The chemical problem at this site was one of mixed character: a binder had to meet basic side chains, acidic ones and exposed hydrophobic patches on one small helical surface. The target was a DnaJ domain-containing protein from an unclassified Endozoicomonas, possibly just one domain of it, and the binder was an antibody Fv. Every structure and outcome described here was computed, and none was measured.

Target sequence: MTHIAQLLERYNRLLIDPNLSDFKIQGIPGRDEFRKKYKKLVLRIHPDKAGKDKEELFKTIFPICEELMEKL

Starting Fv: VH: QVQLVESGGGSVQPGRSLRLSCEASGFNLSDYTMHWVRQPPGKGLEWVSSIGRGGGRTAYADSVKGRFTISRDNARNSLYLQMNSLRLEDTAFYYCAKLLLFDGDLDDDTVYWGQGTLVTVSS VL: QSVLTQPPSASGTPGQRVTISCSGSSSKIWFHDIYWYQQLPGTAPKLLIYRDDARASGVPDRFSGSRSGTSASLAISGLRSEDEADYYCAAEYFGPYARYVFGTGTKVTVL

A model of the two together, with the target as the first chain:
Amino acid sequence: MTHIAQLLERYNRLLIDPNLSDFKIQGIPGRDEFRKKYKKLVLRIHPDKAGKDKEELFKTIFPICEELMEKL
Amino acid sequence: QVQLVESGGGSVQPGRSLRLSCEASGFNLSDYTMHWVRQPPGKGLEWVSSIGRGGGRTAYADSVKGRFTISRDNARNSLYLQMNSLRLEDTAFYYCAKLLLFDGDLDDDTVYWGQGTLVTVSS
Amino acid sequence: QSVLTQPPSASGTPGQRVTISCSGSSSKIWFHDIYWYQQLPGTAPKLLIYRDDARASGVPDRFSGSRSGTSASLAISGLRSEDEADYYCAAEYFGPYARYVFGTGTKVTVL
């Protein structure tokens, strides 16, 4: 519980861009809920999908997302 | 009609180099991440490399990293694989492919494979 | 690097249902959509199933895909002699390093 909450806090903190605020997560999501949100976020930030503007965000947030998927 | 045509395969000794080419027709390579996939004769499929639409996001299987270089020339609608320091275990059919991307709003649900070109590494 | 494991072989008689499993390490298979390919001898692979359970254009409805927990399955109902082929699951690993992973492959034999 504490570890998942810490990961979610780090995840939310990285979503500084107001255009990405809808991807912030309140509470502890279900695994399927998180998977759906992550897939949509990736379309907005992965350089192969959205260009280079969000590349550093993607590299930083991805390990957190990967660990969340493993823990949820 | 969509087509991917590989060329440049052949027989070489270990330590030598080959360059594979793949020409696309019927669609624009510039719109897609492209892949090289190989298959040793009688064995399973192995992903080798990918390159993003702008040419900047390359990825390689651990078994080829440092030896192979993927590149693209969108103006020629072509994909390339430079294979250096070839080893016996690189012997395979090499396919050029456009594979489905992760689901999303830019959806294209088509997959294209070339016919494959054989690379044989033997002493 | 992630590995997608399949049984090396499966078999059935005409009309039977054959199921091929595909499993990955841990929970990571949950992130990624699973694809299924058929490879007839001497040909390039052909897409059967994408996004876990959607049939590609022209694929008969006797082919179906599903996902359960940390595994996925391809089912072939009403098995026919022309279904004798190699079958691969695959996943697109959608991280900072775009990667594609193929399963170990299953040879289906029609008896």

Numbering ran sequentially along each chain. At the start, the light chain lay across the target's helices, with its Asp33 paired to target Arg35 and Lys39 and its Phe31 and Pro96 against hydrophobic residues. The heavy chain reached target Pro47, Asp48 and Lys49. A script chose the edits, applying each set to the best design so far, called the working design.

## Candidate 1

The edits were heavy-chain V111F and light-chain F94L. Val111 had no steady target contact, while Phe94 made a backbone hydrogen bond to target Tyr38. This variant was predicted to bind more strongly than the start and became the working design. Leu94 kept the bond and packed against target Lys39, whose long hydrocarbon stem may suit a leucine. Phe111 stayed out of contact, but neither edit was tested alone.

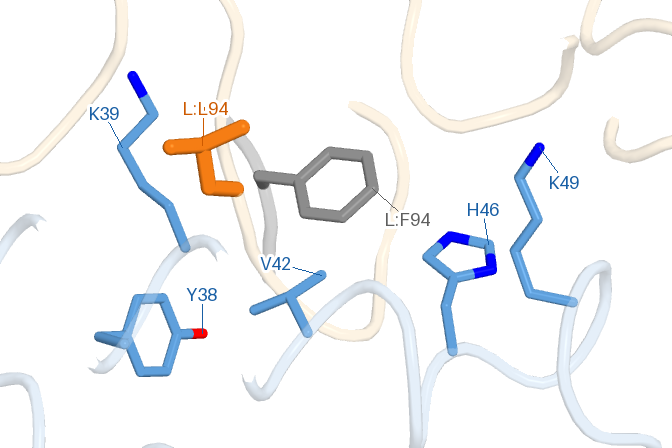
Light-chain F94L near target Tyr38, Lys39 and Val42, with the old side chain gray, the new one orange and target residues blue. The close-ups each come from a single predicted structure, whose polar contacts are dashed; the text goes by what most predictions agree on, which may be fewer bonds.

## Candidate 2

Light-chain K28G and F31M came together. Lys28 had lain against target Glu66 and Glu70, forming a salt bridge with the latter. Phe31 had touched target Phe34, Tyr38, Cys65 and Met69, with a backbone hydrogen bond to Arg35. Predicted binding held steady, and the working design stayed. Gly28 only grazed the glutamates, while Met31 traded Phe34 and the Arg35 bond for Phe62 and Glu66. The edits could have been neutral or could have offset each other.

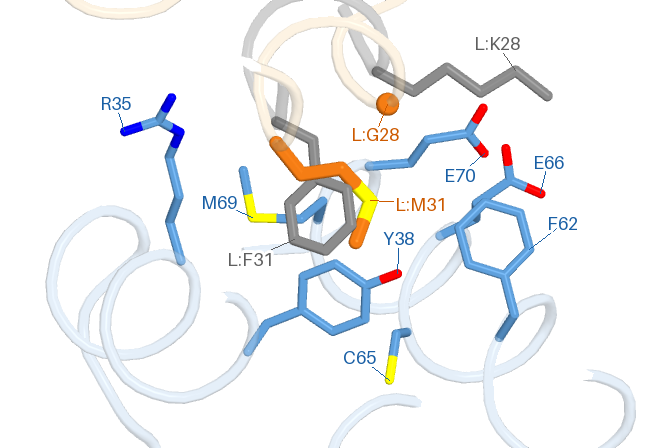
Light-chain K28G and F31M with target Tyr38, Phe62, Glu66, Met69 and Glu70.

## Candidate 3

Heavy-chain F102Y altered a ring resting on target Leu43, and light-chain D33S replaced the aspartate paired with target Arg35 and Lys39. Binding was predicted to worsen. Tyr102 shifted to target His46, where it made a hydrogen bond, and Ser33 lost both salt bridges. Removing a negative charge beside two positive ones was a plausible cause, though the tyrosine may have contributed.

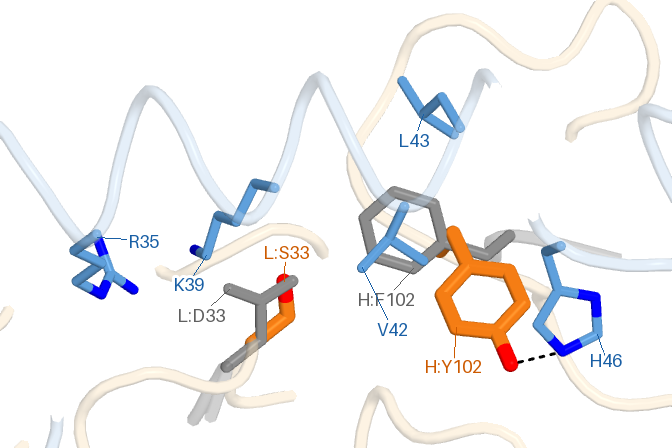
Heavy-chain F102Y and light-chain D33S with target Arg35, Lys39, Leu43 and His46.

## Candidate 4

Light-chain L94E changed the leucine that packed on target Lys39 and hydrogen-bonded through its backbone to Tyr38. The variant was expected to bind less strongly than the working design. Glu94 formed a salt bridge with Lys39 but gave up both earlier contacts, and heavy-chain Phe102 left target Leu43. An exposed ion pair competes with water, and this one apparently did not repay the lost packing.

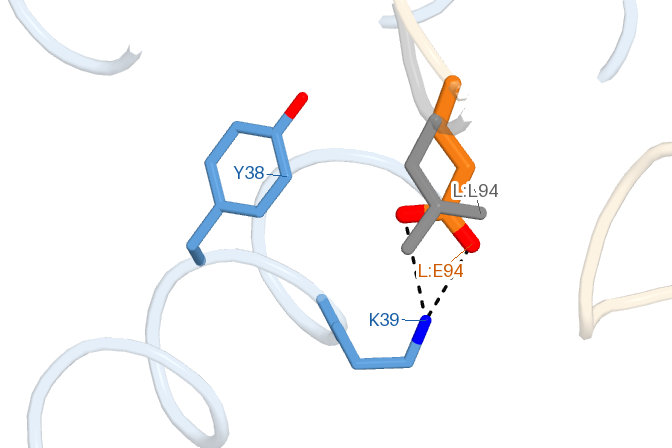
Light-chain L94E beside target Tyr38 and Lys39.

## Candidate 5

Light-chain F31M was tried alone, replacing the ring that touched target Phe34, Tyr38, Cys65 and Met69. Modelled binding improved, and this became the working design. Met31 lay against target Tyr38, Phe62, Cys65, Glu66 and Met69, where its flexible chain probably fitted better than a rigid ring. By comparison, K28G seemed to have cancelled this gain in candidate 2.

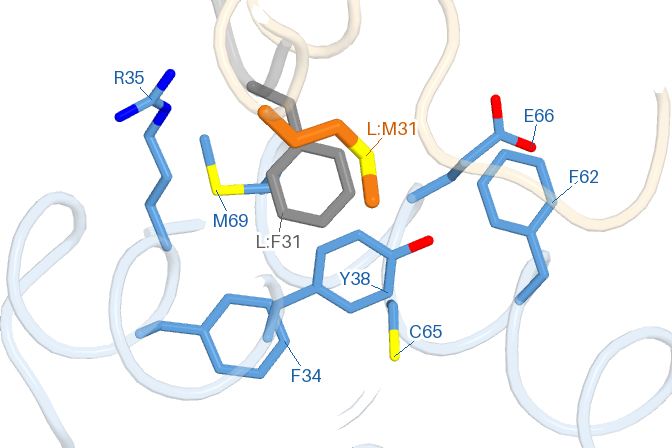
Light-chain F31M among target Phe34, Tyr38, Phe62, Cys65 and Met69.

## Candidate 6

The edits were heavy-chain G56E and light-chain W30L. Gly56 had no regular partner, and Trp30 made a backbone hydrogen bond to target Arg35. Binding with this pair worsened in the prediction. Leu30 kept that bond and packed on target Arg31 and Met69, but Glu56 sat close to target Asp48. Repulsion between the two acids may have mattered, as may the loss of the large indole ring.

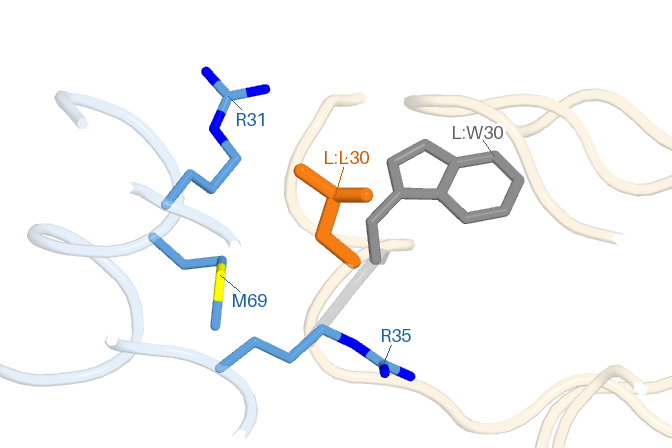
Light-chain W30L near target Arg31, Arg35 and Met69.

## Candidate 7

Heavy-chain G54N and D103T changed two residues that lacked steady target contacts. The variant was predicted to bind more strongly, and both edits entered the working design. Thr103 packed on target His46 and made hydrogen bonds to Asp48 and, through its backbone, Lys49. Neighboring Phe102 moved from target His46 to Lys39. Threonine can donate a hydrogen bond to an aspartate that another acid would repel, which offered a likely explanation. Asn54 made no lasting contact, although its share was not separated.

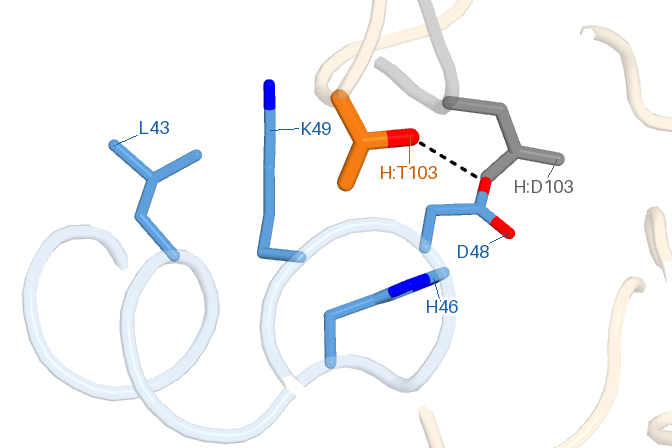
Heavy-chain D103T with target His46, Asp48 and Lys49.

## Candidate 8

Heavy-chain R57Y accompanied light-chain G95R. Arg57 had hydrogen-bonded to target His46 and packed on it and Pro47, while Gly95 had just brushed target Tyr38, Phe58 and Phe62. Predicted binding deteriorated sharply. Tyr57 kept the packing and bonded to target Asp48 instead, but Arg95 found no firm partner. Heavy-chain Phe102 lost target Lys39 and Leu43, and Thr103 lost its Asp48 bond, suggesting a disturbance beyond the edited positions.

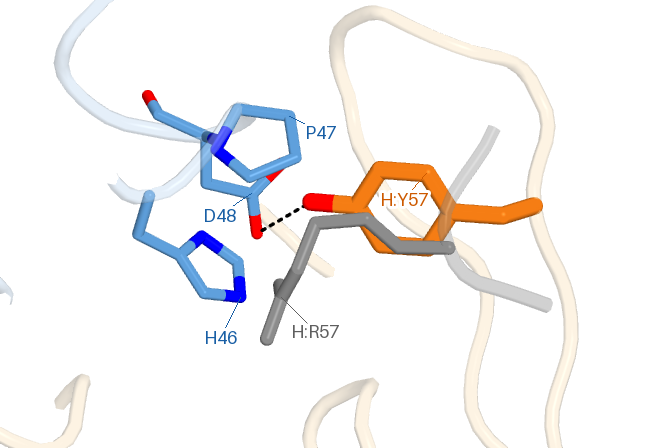
Heavy-chain R57Y beside target His46, Pro47 and Asp48.

## Candidate 9

Heavy-chain L100D was combined with light-chain W30L. Leu100 had no steady target contact, whereas Trp30 now packed on target Arg31 and Met69 besides bonding to Arg35. Computed binding worsened greatly. Leu30 lost Arg31, and heavy-chain Arg53 and Arg57 lost their hydrogen bonds to target Asp48 and His46. Asp100 stayed out of contact, so any effect it had was presumably indirect, perhaps through the shape of its loop.

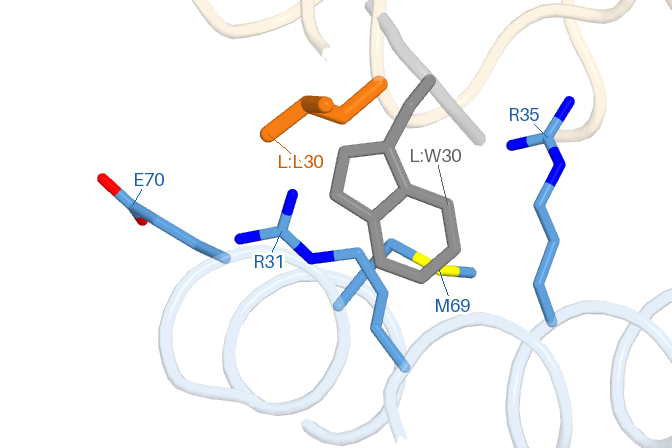
Light-chain W30L with target Arg31, Arg35, Met69 and Glu70.

## Candidate 10

Light-chain W30L was paired with light-chain E92K. Trp30 had touched target Arg31, Arg35 and Met69, and Glu92 had no regular target partner. The variant was expected to bind far less strongly than the working design. Leu30 preserved the tryptophan's contacts and Lys92 added none, while heavy-chain Arg57 left target His46 and Phe102 moved there from Lys39. Contacts at the edited positions did not explain the drop, though reversing a charge could have unsettled the binder's loops.

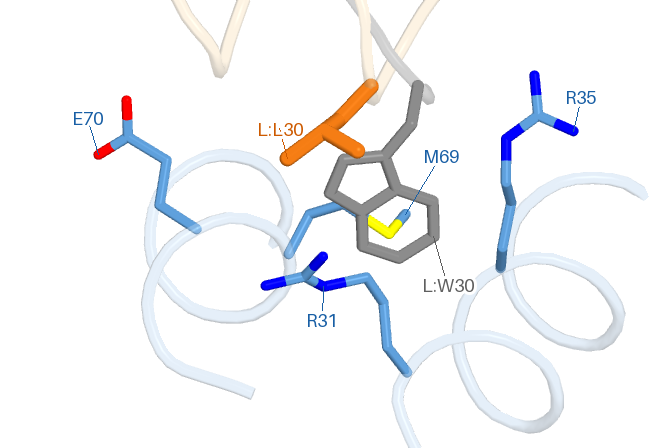
Light-chain W30L near target Arg31, Arg35, Met69 and Glu70.

## Candidate 11

The edits were heavy-chain R53H and G56E. Arg53 had packed on target Asp48 and hydrogen-bonded to its backbone, while Gly56 had no steady contact. Modelled binding deteriorated. His53 scarcely reached Asp48, probably because it was shorter. Glu56 gained a salt bridge to target Lys52 but also approached target Glu55, so attraction came with repulsion.

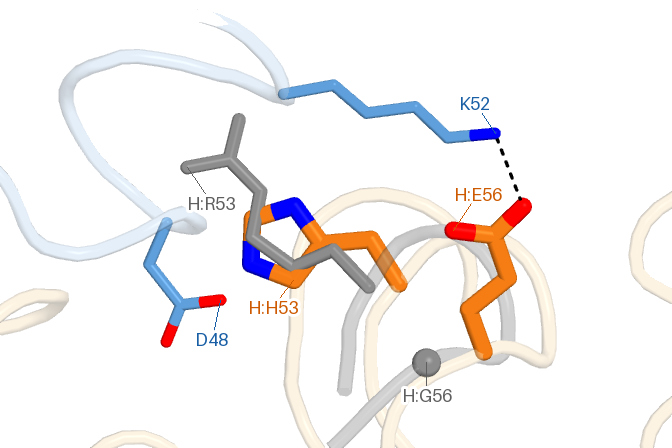
Heavy-chain R53H and G56E with target Asp48 and Lys52.

## Candidate 12

Heavy-chain F102E and light-chain P96S replaced two hydrophobic residues. Phe102 had covered target Lys39, Val42 and Leu43, and Pro96 had rested on target Phe58, Lys59 and Phe62. Binding was predicted to worsen greatly. Glu102 only skimmed target Asp48 and Lys49, and Ser96 made no lasting contact. Polar replacements apparently could not hold either patch, although their separate costs remained unknown.

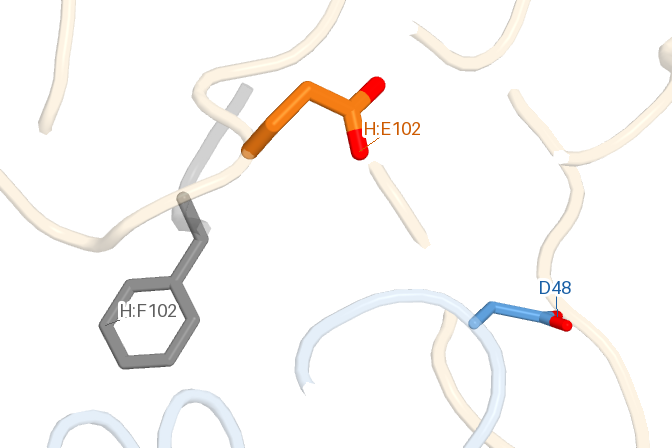
Heavy-chain F102E near target Asp48, with the old binder laid onto the new pose.

## Candidate 13

Light-chain G95R was tested alone, at the glycine lying lightly against target Tyr38, Phe58 and Phe62. This variant was predicted to bind far less strongly. The pose shifted, Arg95 had no steady contact, and heavy-chain Arg57 lost target His46. There may have been no room for a side chain, or the loop may have needed a backbone shape that favors glycine. This edit could also account for much of candidate 8's decline.

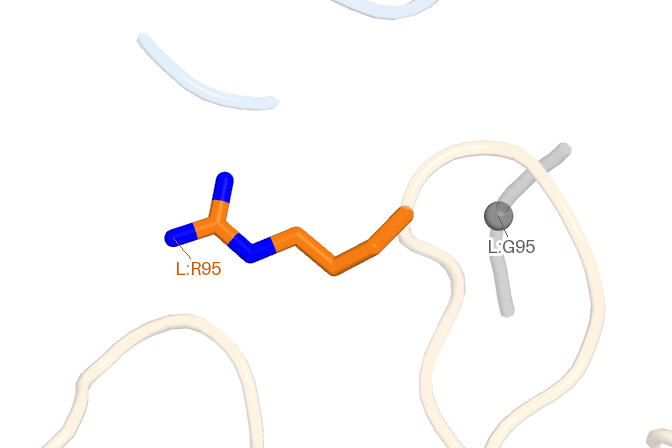
Light-chain G95R, with the old binder laid onto the new pose and no target residue close enough to draw.

## Candidate 14

Heavy-chain T33N and F102L came together. Thr33 had grazed target Asp48, and Phe102 had packed on target Lys39, Val42 and Leu43. Computed binding fell below that of the working design. Asn33 gained a hydrogen bond to Asp48, but Leu102 moved onto target His46, which heavy-chain Arg57 and Thr103 no longer packed against. Being hydrophobic was perhaps not enough at position 102 without the ring's breadth.

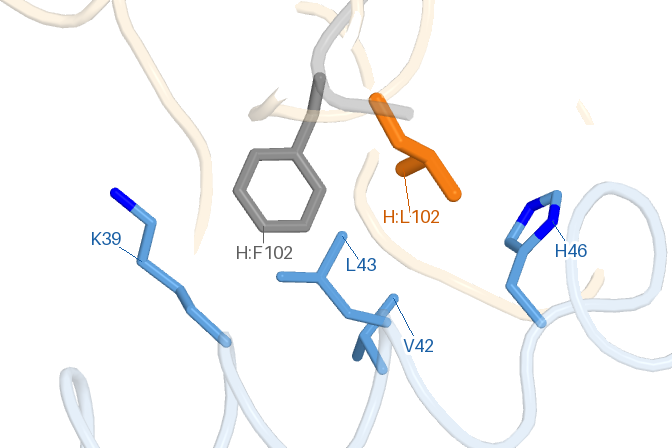
Heavy-chain F102L with target Lys39, Val42, Leu43 and His46.

## Candidate 15

Heavy-chain G56E and R57Y changed a glycine with no regular partner and the arginine that held target His46 and Pro47. Predicted binding worsened. Tyr57 reproduced the arginine's hydrogen bond and packing, and Glu56 formed a salt bridge with target Lys52. These contacts did not explain the loss, though the pair made the loop more negative near target Asp48 and Glu55.

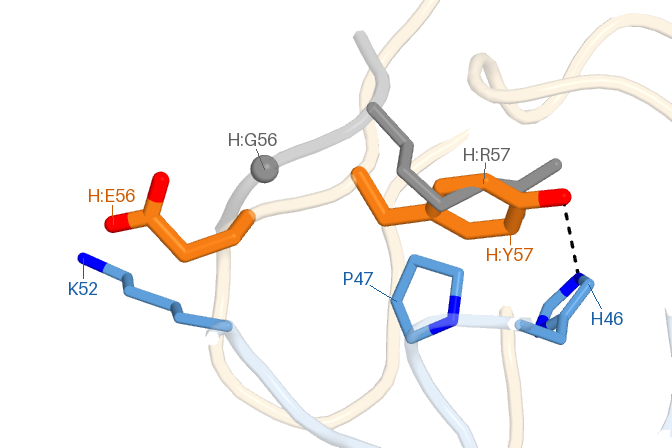
Heavy-chain G56E and R57Y with target His46, Pro47 and Lys52.

## Candidate 16

Heavy-chain R57L was joined by light-chain G95T. Arg57 had engaged target His46 and Pro47, and Gly95 had sat at the edge of target Tyr38, Phe58 and Phe62. The variant was expected to bind much less strongly. Leu57, whose side chain cannot hydrogen-bond, retained only Pro47. Thr95 packed on Phe62, but a branched residue may have strained a loop suited to glycine. Either edit could have been responsible.

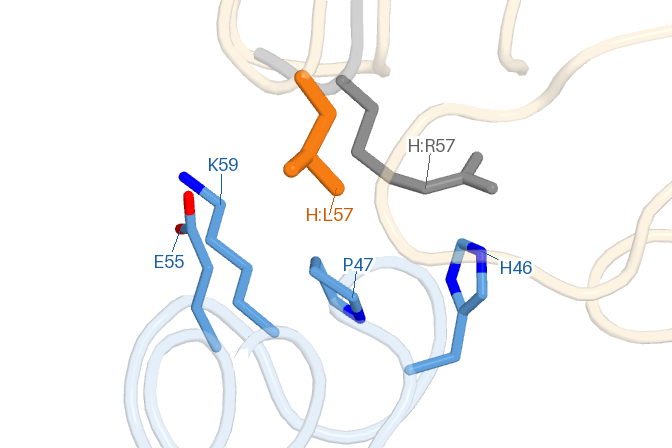
Heavy-chain R57L near target His46, Pro47, Glu55 and Lys59.

## Candidate 17

The edits were heavy-chain R57T and F102Y. Arg57 had contacted target His46 and Pro47, and Phe102 had lain on target Lys39, Val42 and Leu43. Modelled binding deteriorated. Thr57 hardly reached Pro47. Tyr102 hydrogen-bonded to the Lys39 backbone but lost Val42, and neighboring Thr103 lost its bonds to target Asp48 and Lys49. The new bond probably could not offset those losses.

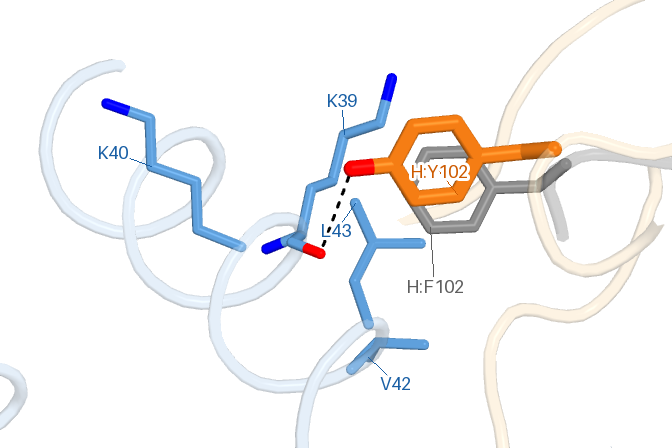
Heavy-chain F102Y with target Lys39, Lys40, Val42 and Leu43.

## What the predictions favored

The best design was candidate 7, carrying heavy-chain G54N, D103T and V111F with light-chain F31M and F94L. It was predicted to bind far better than the start, although its modelled interface was only moderately certain.

Final Fv: VH: QVQLVESGGGSVQPGRSLRLSCEASGFNLSDYTMHWVRQPPGKGLEWVSSIGRNGGRTAYADSVKGRFTISRDNARNSLYLQMNSLRLEDTAFYYCAKLLLFTGDLDDDTFYWGQGTLVTVSS VL: QSVLTQPPSASGTPGQRVTISCSGSSSKIWMHDIYWYQQLPGTAPKLLIYRDDARASGVPDRFSGSRSGTSASLAISGLRSEDEADYYCAAEYLGPYARYVFGTGTKVTVL

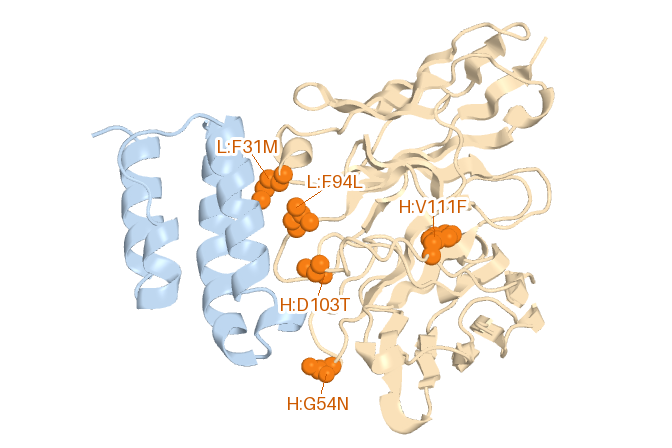
The whole final complex, with the target pale blue, the binder pale orange and side chains that differ from the start as orange spheres.

On the light chain, the predictions favored flexible methionine at 31 against target Tyr38, Phe62 and Met69, leucine over glutamate at 94 against target Lys39, and glycine over arginine at 95. Single edits supported these preferences. Paired edits suggested keeping Lys28 by the target's glutamates, Trp30 by its Arg31 and Met69, Asp33 opposite its Arg35 and Lys39, and Pro96 on its Phe58 and Phe62.

On the heavy chain, where all the evidence came from paired edits, they favored phenylalanine at 102 over target Val42 and Leu43, a small neutral hydrogen-bond donor at 103 beside target Asp48, and long arginines at 53 and 57 reaching target His46, Pro47 and Asp48.

The predictions argued against trading hydrophobic packing for a salt bridge or replacing light-chain Gly95 with something bulky. More tentatively, they disfavored an acid at heavy-chain 56, near the target's own acids, and charge changes at heavy-chain 100 or light-chain 92, even though neither position steadily touched the target.